The target is a serine/threonine protein kinase from Streptomyces, possibly a single domain of it.

Target sequence: MDDPFGFSFAVPDTWAREGVKNGTQVTYAGSTGLEHLQVGVIAAAGYTSYDNFLTLEATARRKNDGYRRIRLERNTFQGRDGAVWEYTYTDEAGRLVHARDQGYVAANGTEYAILVVGHDDVWDSGLADIHQVALDTWDLT

Starting minibinder: GIKLTEKDIERALNRMLAHGDFEPGKITLIALKKDGEIFIFEIKANTIEELREKFKEEVKKFN

Predicted starting complex, target first:
């Protein structure tokens, strides 16, 4: 997918772009209504993805029932400092949700956060691979 | 003491919005980290503009 917001990556053929929210987020939705990939875009971030994820986690712990961290770690993404944040929680409909978010700060100072969210029971059988393929094919255009 | 700037406010708001956490009419949690500490603000707003203005007011009270 070549996104007009300035990046490209691979997603399943059946996932559809839902446009830009708040000038900062693009979502590609699967057919089931919960499964999606979202890209957060923050110009002139001025902070690390690790610190960003720590602040987001603080609100997630307070907001979401059953929040459980799987990992929140610094890493390297495309030669840049990044972080990965993986977690589960129970949503308001009682569904066990699994999310994995990869963030990094590009050379121009923009932070990109590439997140896949979906039902936990299909994470290992499909969603984890979808996220990894998006990350492996990620490119700024 | 720890003082939060206009830049801190806009960065925190943008992080929360980029993550997709705003819902009109509901309480929004906005977190930021400064000098090793994490601060969480609770704000109820019907629009992003209202959210931004209320968040600025809460930060003024904090400072």
């Amino acid at each position: 997918m070549d996104d007009p917001f300035g990046f490209s990556f691979a997603v399943p053929d059946t996932w559809a772009r839902e446009g830009v929210k708040n000038g900062t987020q693009v979502t590609y939705a699967g057919s089931t209504g919960l499964e999606h990939l979202q890209v957060g875009v923050i110009a002139a971030a001025g902070y690390t993805s690790y610190d960003n994820f720590l602040t987001l986690e603080a609100t997630a712990r307070r907001k979401n029932d059953g929040y459980r961290r799987i990992r929140l770690e610094r890493n390297t993404f495309q030669g840049r400092d990044g972080a990965v944040w993986e977690y589960t929680y129970t949503d308001e409909a009682g569904r066990l949700v699994h999310a994995r978010d990869q963030g990094y700060v590009a050379a121009n100072g923009t932070e990109y956060a590439i997140l896949v969210v979906g039902h936990d029971d299909v994470w290992d059988s499909g969603l984890a691979d979808i996220h990894q393929v998006a990350l492996d094919t990620w490119d700024l255009t | 003491g720890i003082k939060l700037t206009e830049k801190d406010i806009e960065r925190a708001l943008n992080r929360m919005l980029a993550h997709g956490d705003f819902e009109p009419g509901k309480i929004t949690l906005i977190a930021l980290k400064k000098d090793g500490e994490i601060f969480i603000f609770e704000i109820k707003a019907n629009t992003i503009e209202e959210l931004r203005e209320k968040f600025k007011e809460e930060v003024k009270k904090f400072n």

All structures and outcomes here are computed predictions, plausible but untested by experiment.

## Mutant 1: Ile40Asn

Ile40, on the binder's second strand, rests against target Ala58 and Arg62. The model predicts impaired binding for Ile40Asn, so the starting sequence remains the working design. Asn40 keeps Arg62 but loses Ala58, probably because a polar amide covers this helical surface less well than a hydrophobic side chain.

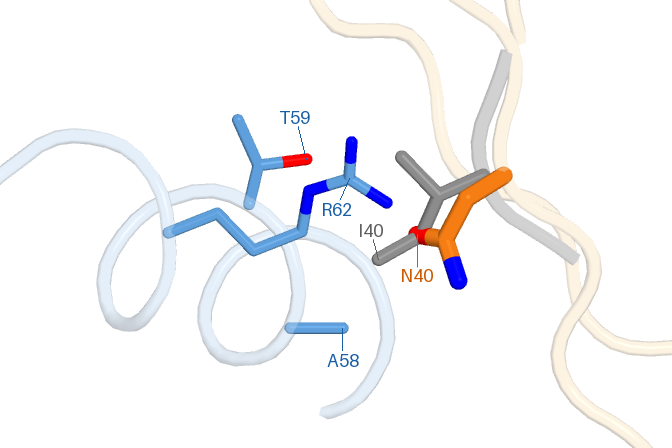
Ile40Asn, with the old side chain in gray, the new one in orange, and target Ala58, Thr59 and Arg62 in blue. Throughout, dashed lines are the polar contacts of just the one model drawn; the text counts only contacts that most of the models share.

## Mutant 2: Leu32Met

Leu32, on the binder's first strand, only grazes target Thr55. Set against the working design, Leu32Met is predicted to bind far more weakly and is dropped. No reliable bound arrangement emerges, and so marginal a contact does not explain the loss.

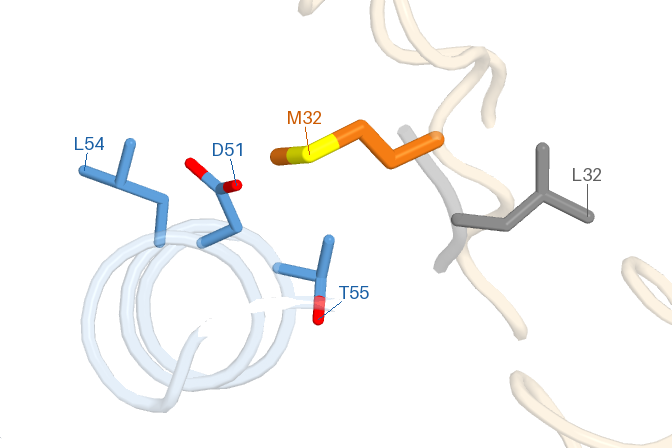
Leu32Met near target Asp51, Leu54 and Thr55.

## Mutant 3: Arg11Gln and Lys33Arg

Arg11, on the binder's first helix, hydrogen-bonds to the target's Ala45 backbone and lies against Gly46 and Tyr47. Binder Lys33, on the first strand, forms a salt bridge with target Asp51. The double mutant gains predicted affinity and becomes the working design.

Gln11 keeps the hydrogen bond and Tyr47, while Arg33 keeps the salt bridge. Binder Arg15 shifts from target Ile42 and Tyr47 to Thr55 and Leu56. That repacking may help, but neither substitution can be credited alone.

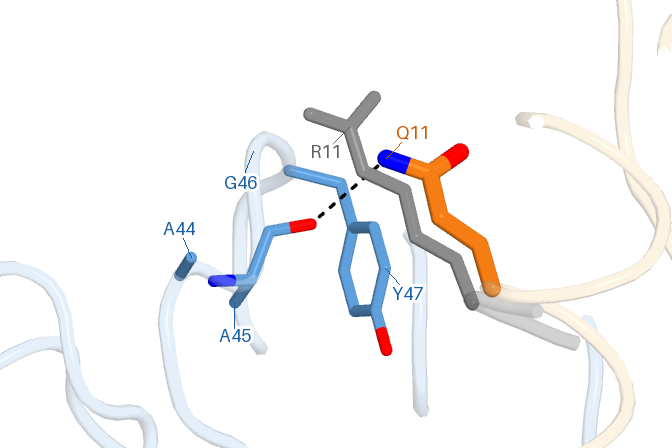
Arg11Gln beside target Ala45, Gly46 and Tyr47.

## Mutant 4: Ala18Val

Ala18, on the binder's first helix, sits against target Gly40 and Ile42 and makes a backbone hydrogen bond to Gln25. Modelled binding is greatly impaired for Ala18Val, so alanine stays. Valine keeps these contacts and adds target Thr24, but binder His19 loses its backbone bond to target Gln38. The branched side chain may nudge the helix out of position.

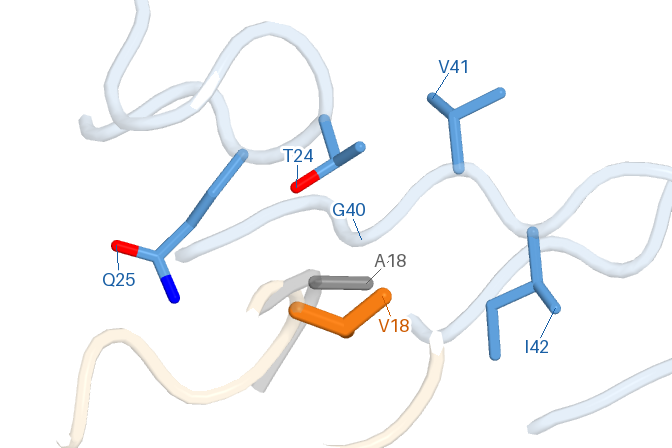
Ala18Val among target Thr24, Gln25, Gly40 and Ile42.

## Mutant 5: Asn14Val

Asn14, on the binder's first helix, scarcely reaches target Ile42. Asn14Val is computed to bind about as well as the working design and is not adopted. Valine settles against Ile42 and binder Lys26 pairs with target Glu92, but binder Gln11 leaves target Tyr47, so gains and losses may cancel.

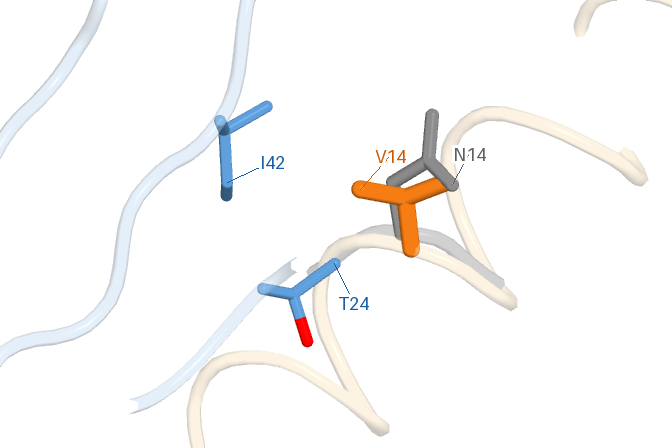
Asn14Val with target Thr24 and Ile42.

## Mutant 6: Asn14Ile and Leu32Ile

Binder Asn14 and Leu32 lightly brush target Ile42 and Thr55, respectively. With isoleucine at both, the binder roughly keeps its predicted affinity, and the working design stands. Ile14 meets Ile42, while Ile32 makes no lasting target contact. Extra hydrophobic contact at position 14 again seems to add little.

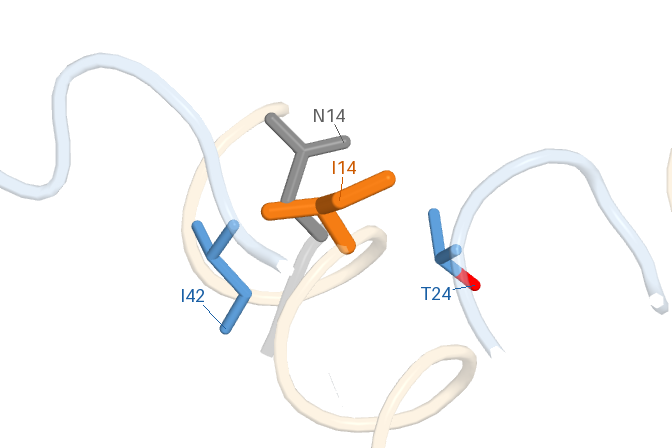
Asn14Ile with target Thr24 and Ile42.

## Mutant 7: Leu29Lys and Ala31Glu

On the binder's first strand, Leu29 lies across target Thr59, Arg62 and Lys63, and Ala31 touches Thr55. The model predicts severely impaired binding for the pair, which is discarded. The binder cannot be placed with confidence. Lysine may be repelled by Arg62 and Lys63, or glutamate may crowd Thr55, but the effects are not separated.

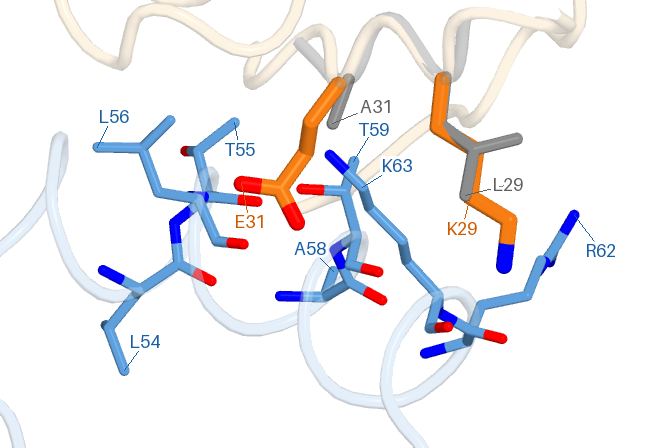
Leu29Lys and Ala31Glu laid onto the earlier design's pose, near target Thr55, Thr59, Arg62 and Lys63.

## Mutant 8: Ala18Leu and Ile48Leu

Binder Ala18 faces target Gly40 and Ile42, while Ile48, on the binder's second helix, touches target Asn22. Compared with the working design, this mutant is a far weaker binder in the model and is set aside. No dependable complex results. Given Ala18Val, bulk at position 18 is the likelier cause.

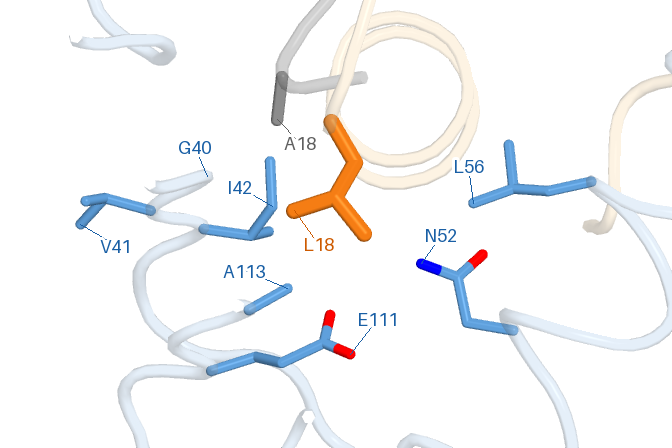
Ala18Leu near target Gly40, Ile42, Asn52 and Leu56.

## Mutant 9: Leu17Gln and Ile40Glu

Leu17, on the binder's first helix, skims target Asn22, Thr24 and Gln25, while binder Ile40 covers target Ala58, Thr59 and Arg62. The mutant loses much of its predicted affinity and is not kept. Gln17 makes backbone hydrogen bonds to Asn22 and Thr24, and Glu40 trades the packing for a salt bridge with Arg62. Lost hydrophobic cover would fit Ile40Asn too, though Gln17 may contribute.

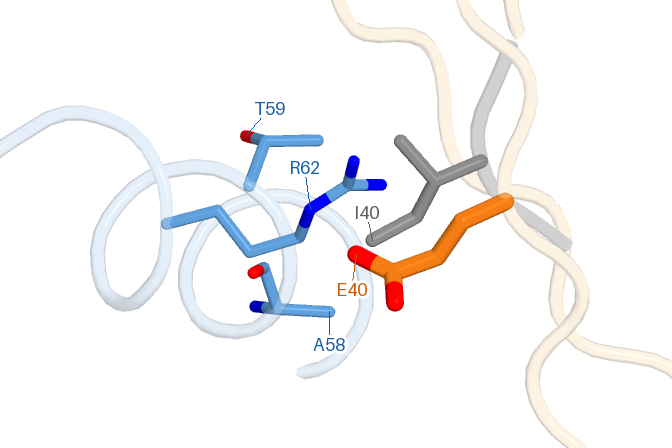
Ile40Glu against target Ala58, Thr59 and Arg62.

## Mutant 10: Arg15Ser and Ala31Asn

Arg15, on the binder's first helix, hydrogen-bonds to target Asn52 and stretches over Thr55 and Leu56. Binder Ala31 also meets Thr55. Computed binding is sharply impaired, and both substitutions are dropped. The model finds no convincing placement. Serine is probably too short to replace arginine, and asparagine may fit poorly against Thr55.

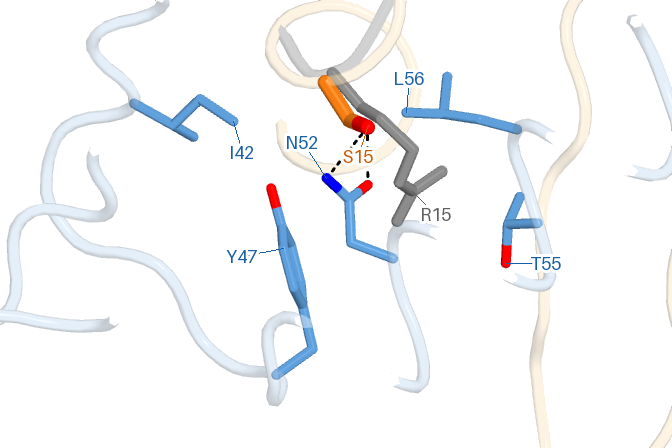
Arg15Ser with target Asn52, Thr55 and Leu56.

## Mutant 11: Arg33Glu

Binder Arg33 pairs with target Asp51. Set against the working design, Arg33Glu is expected to bind more weakly, so arginine stays. Glu33 loses the salt bridge and only grazes target Thr55. New polar contacts from binder residues 19 to 21 apparently fail to offset placing like charges together.

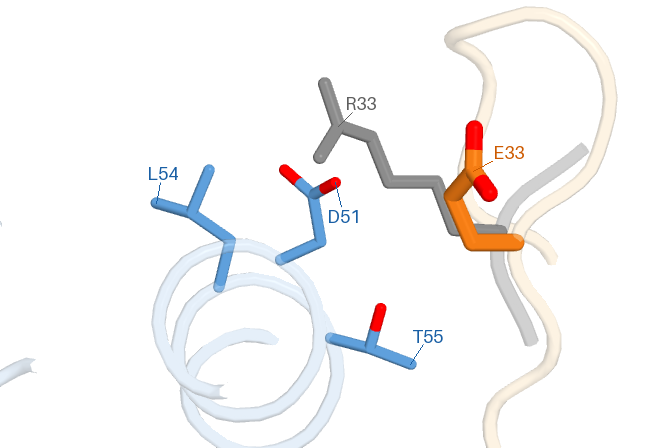
Arg33Glu near target Asp51, Leu54 and Thr55.

## Mutant 12: Phe55Leu

Phe55, on the binder's second helix, has no persistent contact with the target. The Phe55Leu mutant gains predicted affinity and is carried forward. Leucine likewise stays off the interface, though binder Arg33 now also packs against target Asp51. A subtle adjustment of the binder's fold is possible, but the contacts offer no direct explanation.

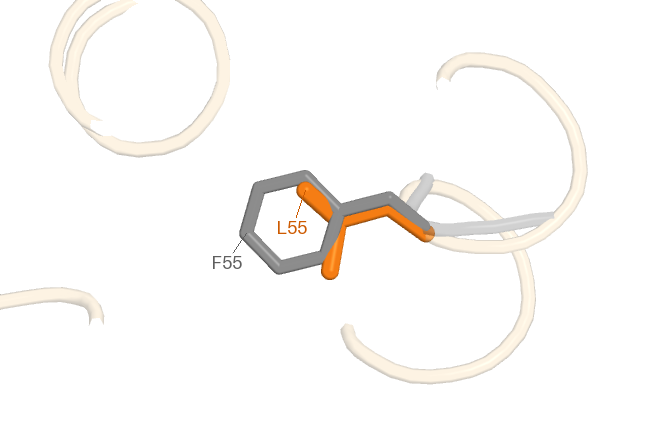
Phe55Leu, with no target residue close enough to draw.

## Mutant 13: Asn14Met and Asp21Leu

Binder Asn14 brushes target Ile42, and Asp21, in a binder loop, forms a salt bridge with target Lys63. The model predicts greatly impaired binding, and the pair is rejected. Met14 reaches target Thr24, while Leu21 only skims target Leu56 and Lys63. Since position 14 tolerates valine and isoleucine, the lost salt bridge is the likelier cause, although methionine is not tested alone.

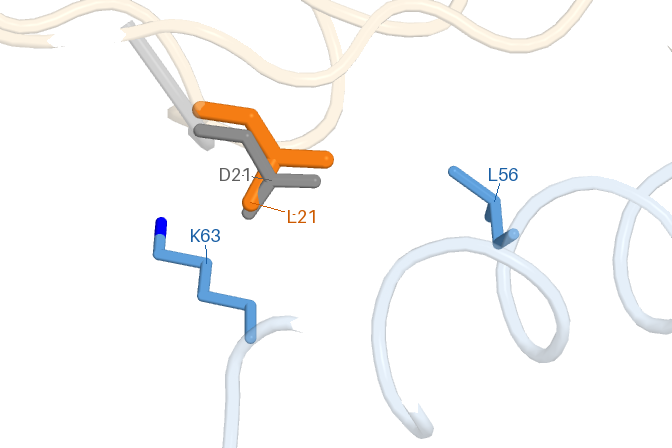
Asp21Leu beside target Leu56 and Lys63.

## Mutant 14: Leu17Thr

Binder Leu17 now makes a backbone hydrogen bond to target Thr24. Leu17Thr is predicted to bind more strongly than the working design and replaces it. Thr17 hydrogen-bonds to Thr24 and rests on target Asn22. Binder Ala18 gains packing with Thr24, and binder His19 gains a hydrogen bond to target Tyr87. A small hydroxyl-bearing residue plausibly suits this polar patch and lets the helix seat better.

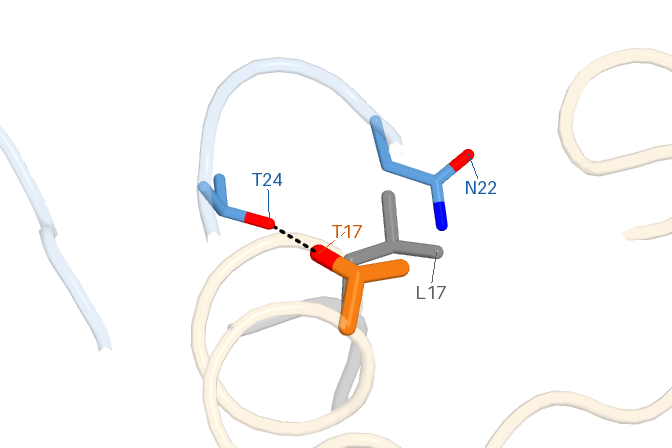
Leu17Thr with target Asn22 and Thr24.

## Mutant 15: Ala18His

Binder Ala18 nestles among target Thr24, Gly40 and Ile42. The Ala18His mutant suffers a large loss of predicted affinity and is discarded. Of those partners, histidine keeps only Ile42, and its backbone bond moves from Thr24 to target Gln25. Binder His19 loses target Gln38, Trp85 and Tyr87, again suggesting that bulk at position 18 dislodges its neighbor.

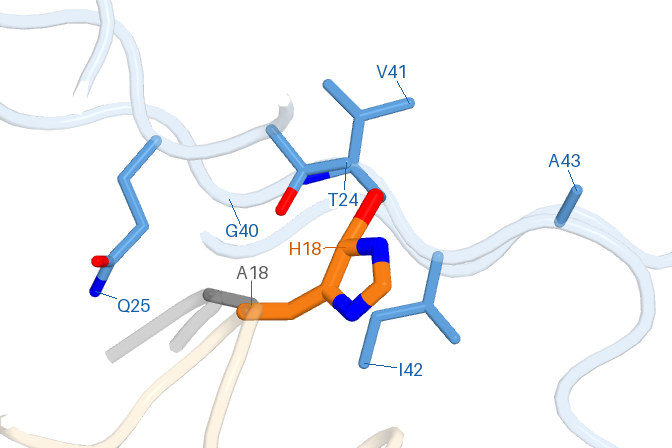
Ala18His among target Thr24, Gln25, Gly40 and Ile42.

## Mutant 16: Ile48Leu

Binder Ile48 now has only a glancing contact with target Asn22. Modelled binding is essentially unaltered for Ile48Leu, so isoleucine stays. Leucine packs against Asn22 without evident benefit, which supports Ala18Leu as the source of the loss in mutant 8.

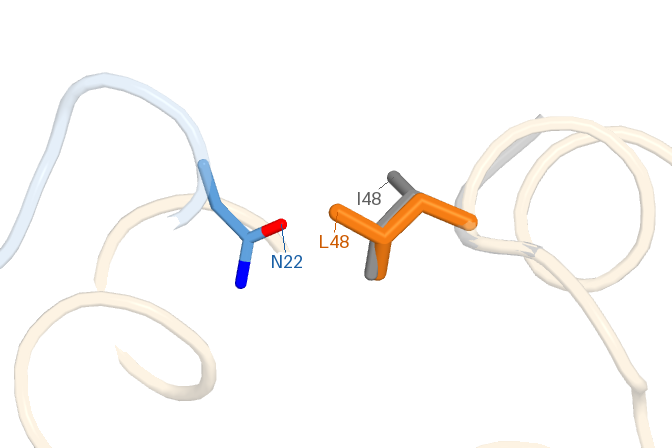
Ile48Leu beside target Asn22.

## The final design and the target's preferences

The best design is mutant 14, which carries Arg11Gln, Leu17Thr, Lys33Arg and Phe55Leu. It is predicted to bind far better than the starting design, with a confidently modelled interface.

Final sequence: GIKLTEKDIEQALNRMTAHGDFEPGKITLIALRKDGEIFIFEIKANTIEELREKLKEEVKKFN

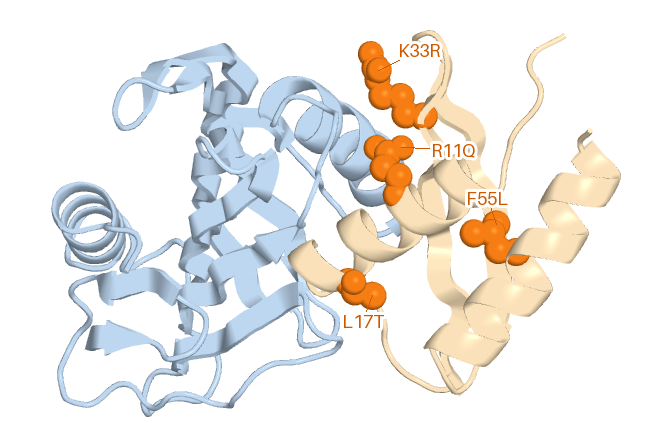
The final complex, with the target in pale blue, the binder in pale orange and the changed side chains as orange spheres.

The predictions favor a closely seated first helix on the binder. Thr17 offers a hydroxyl to target Thr24, a small Ala18 fits against target Gly40 and Ile42, and His19 reaches target Gln38, Trp85 and Tyr87. The long Arg15 spans target Asn52, Thr55 and Leu56.

Along the target's helix, they favor hydrophobic binder residues at 29 and 40, flanked by complementary charges: a positive residue at 33 for target Asp51, and probably a negative one at 21 for target Lys63. Support for binder positions 15, 21 and 29, and for Gln11, comes only from double mutants. Leucine is preferred to phenylalanine at binder position 55, while 14 and 48 allow some latitude.

The binder changes to avoid are added bulk at 18, polar residues at 40, negative charge at 33 and methionine at 32.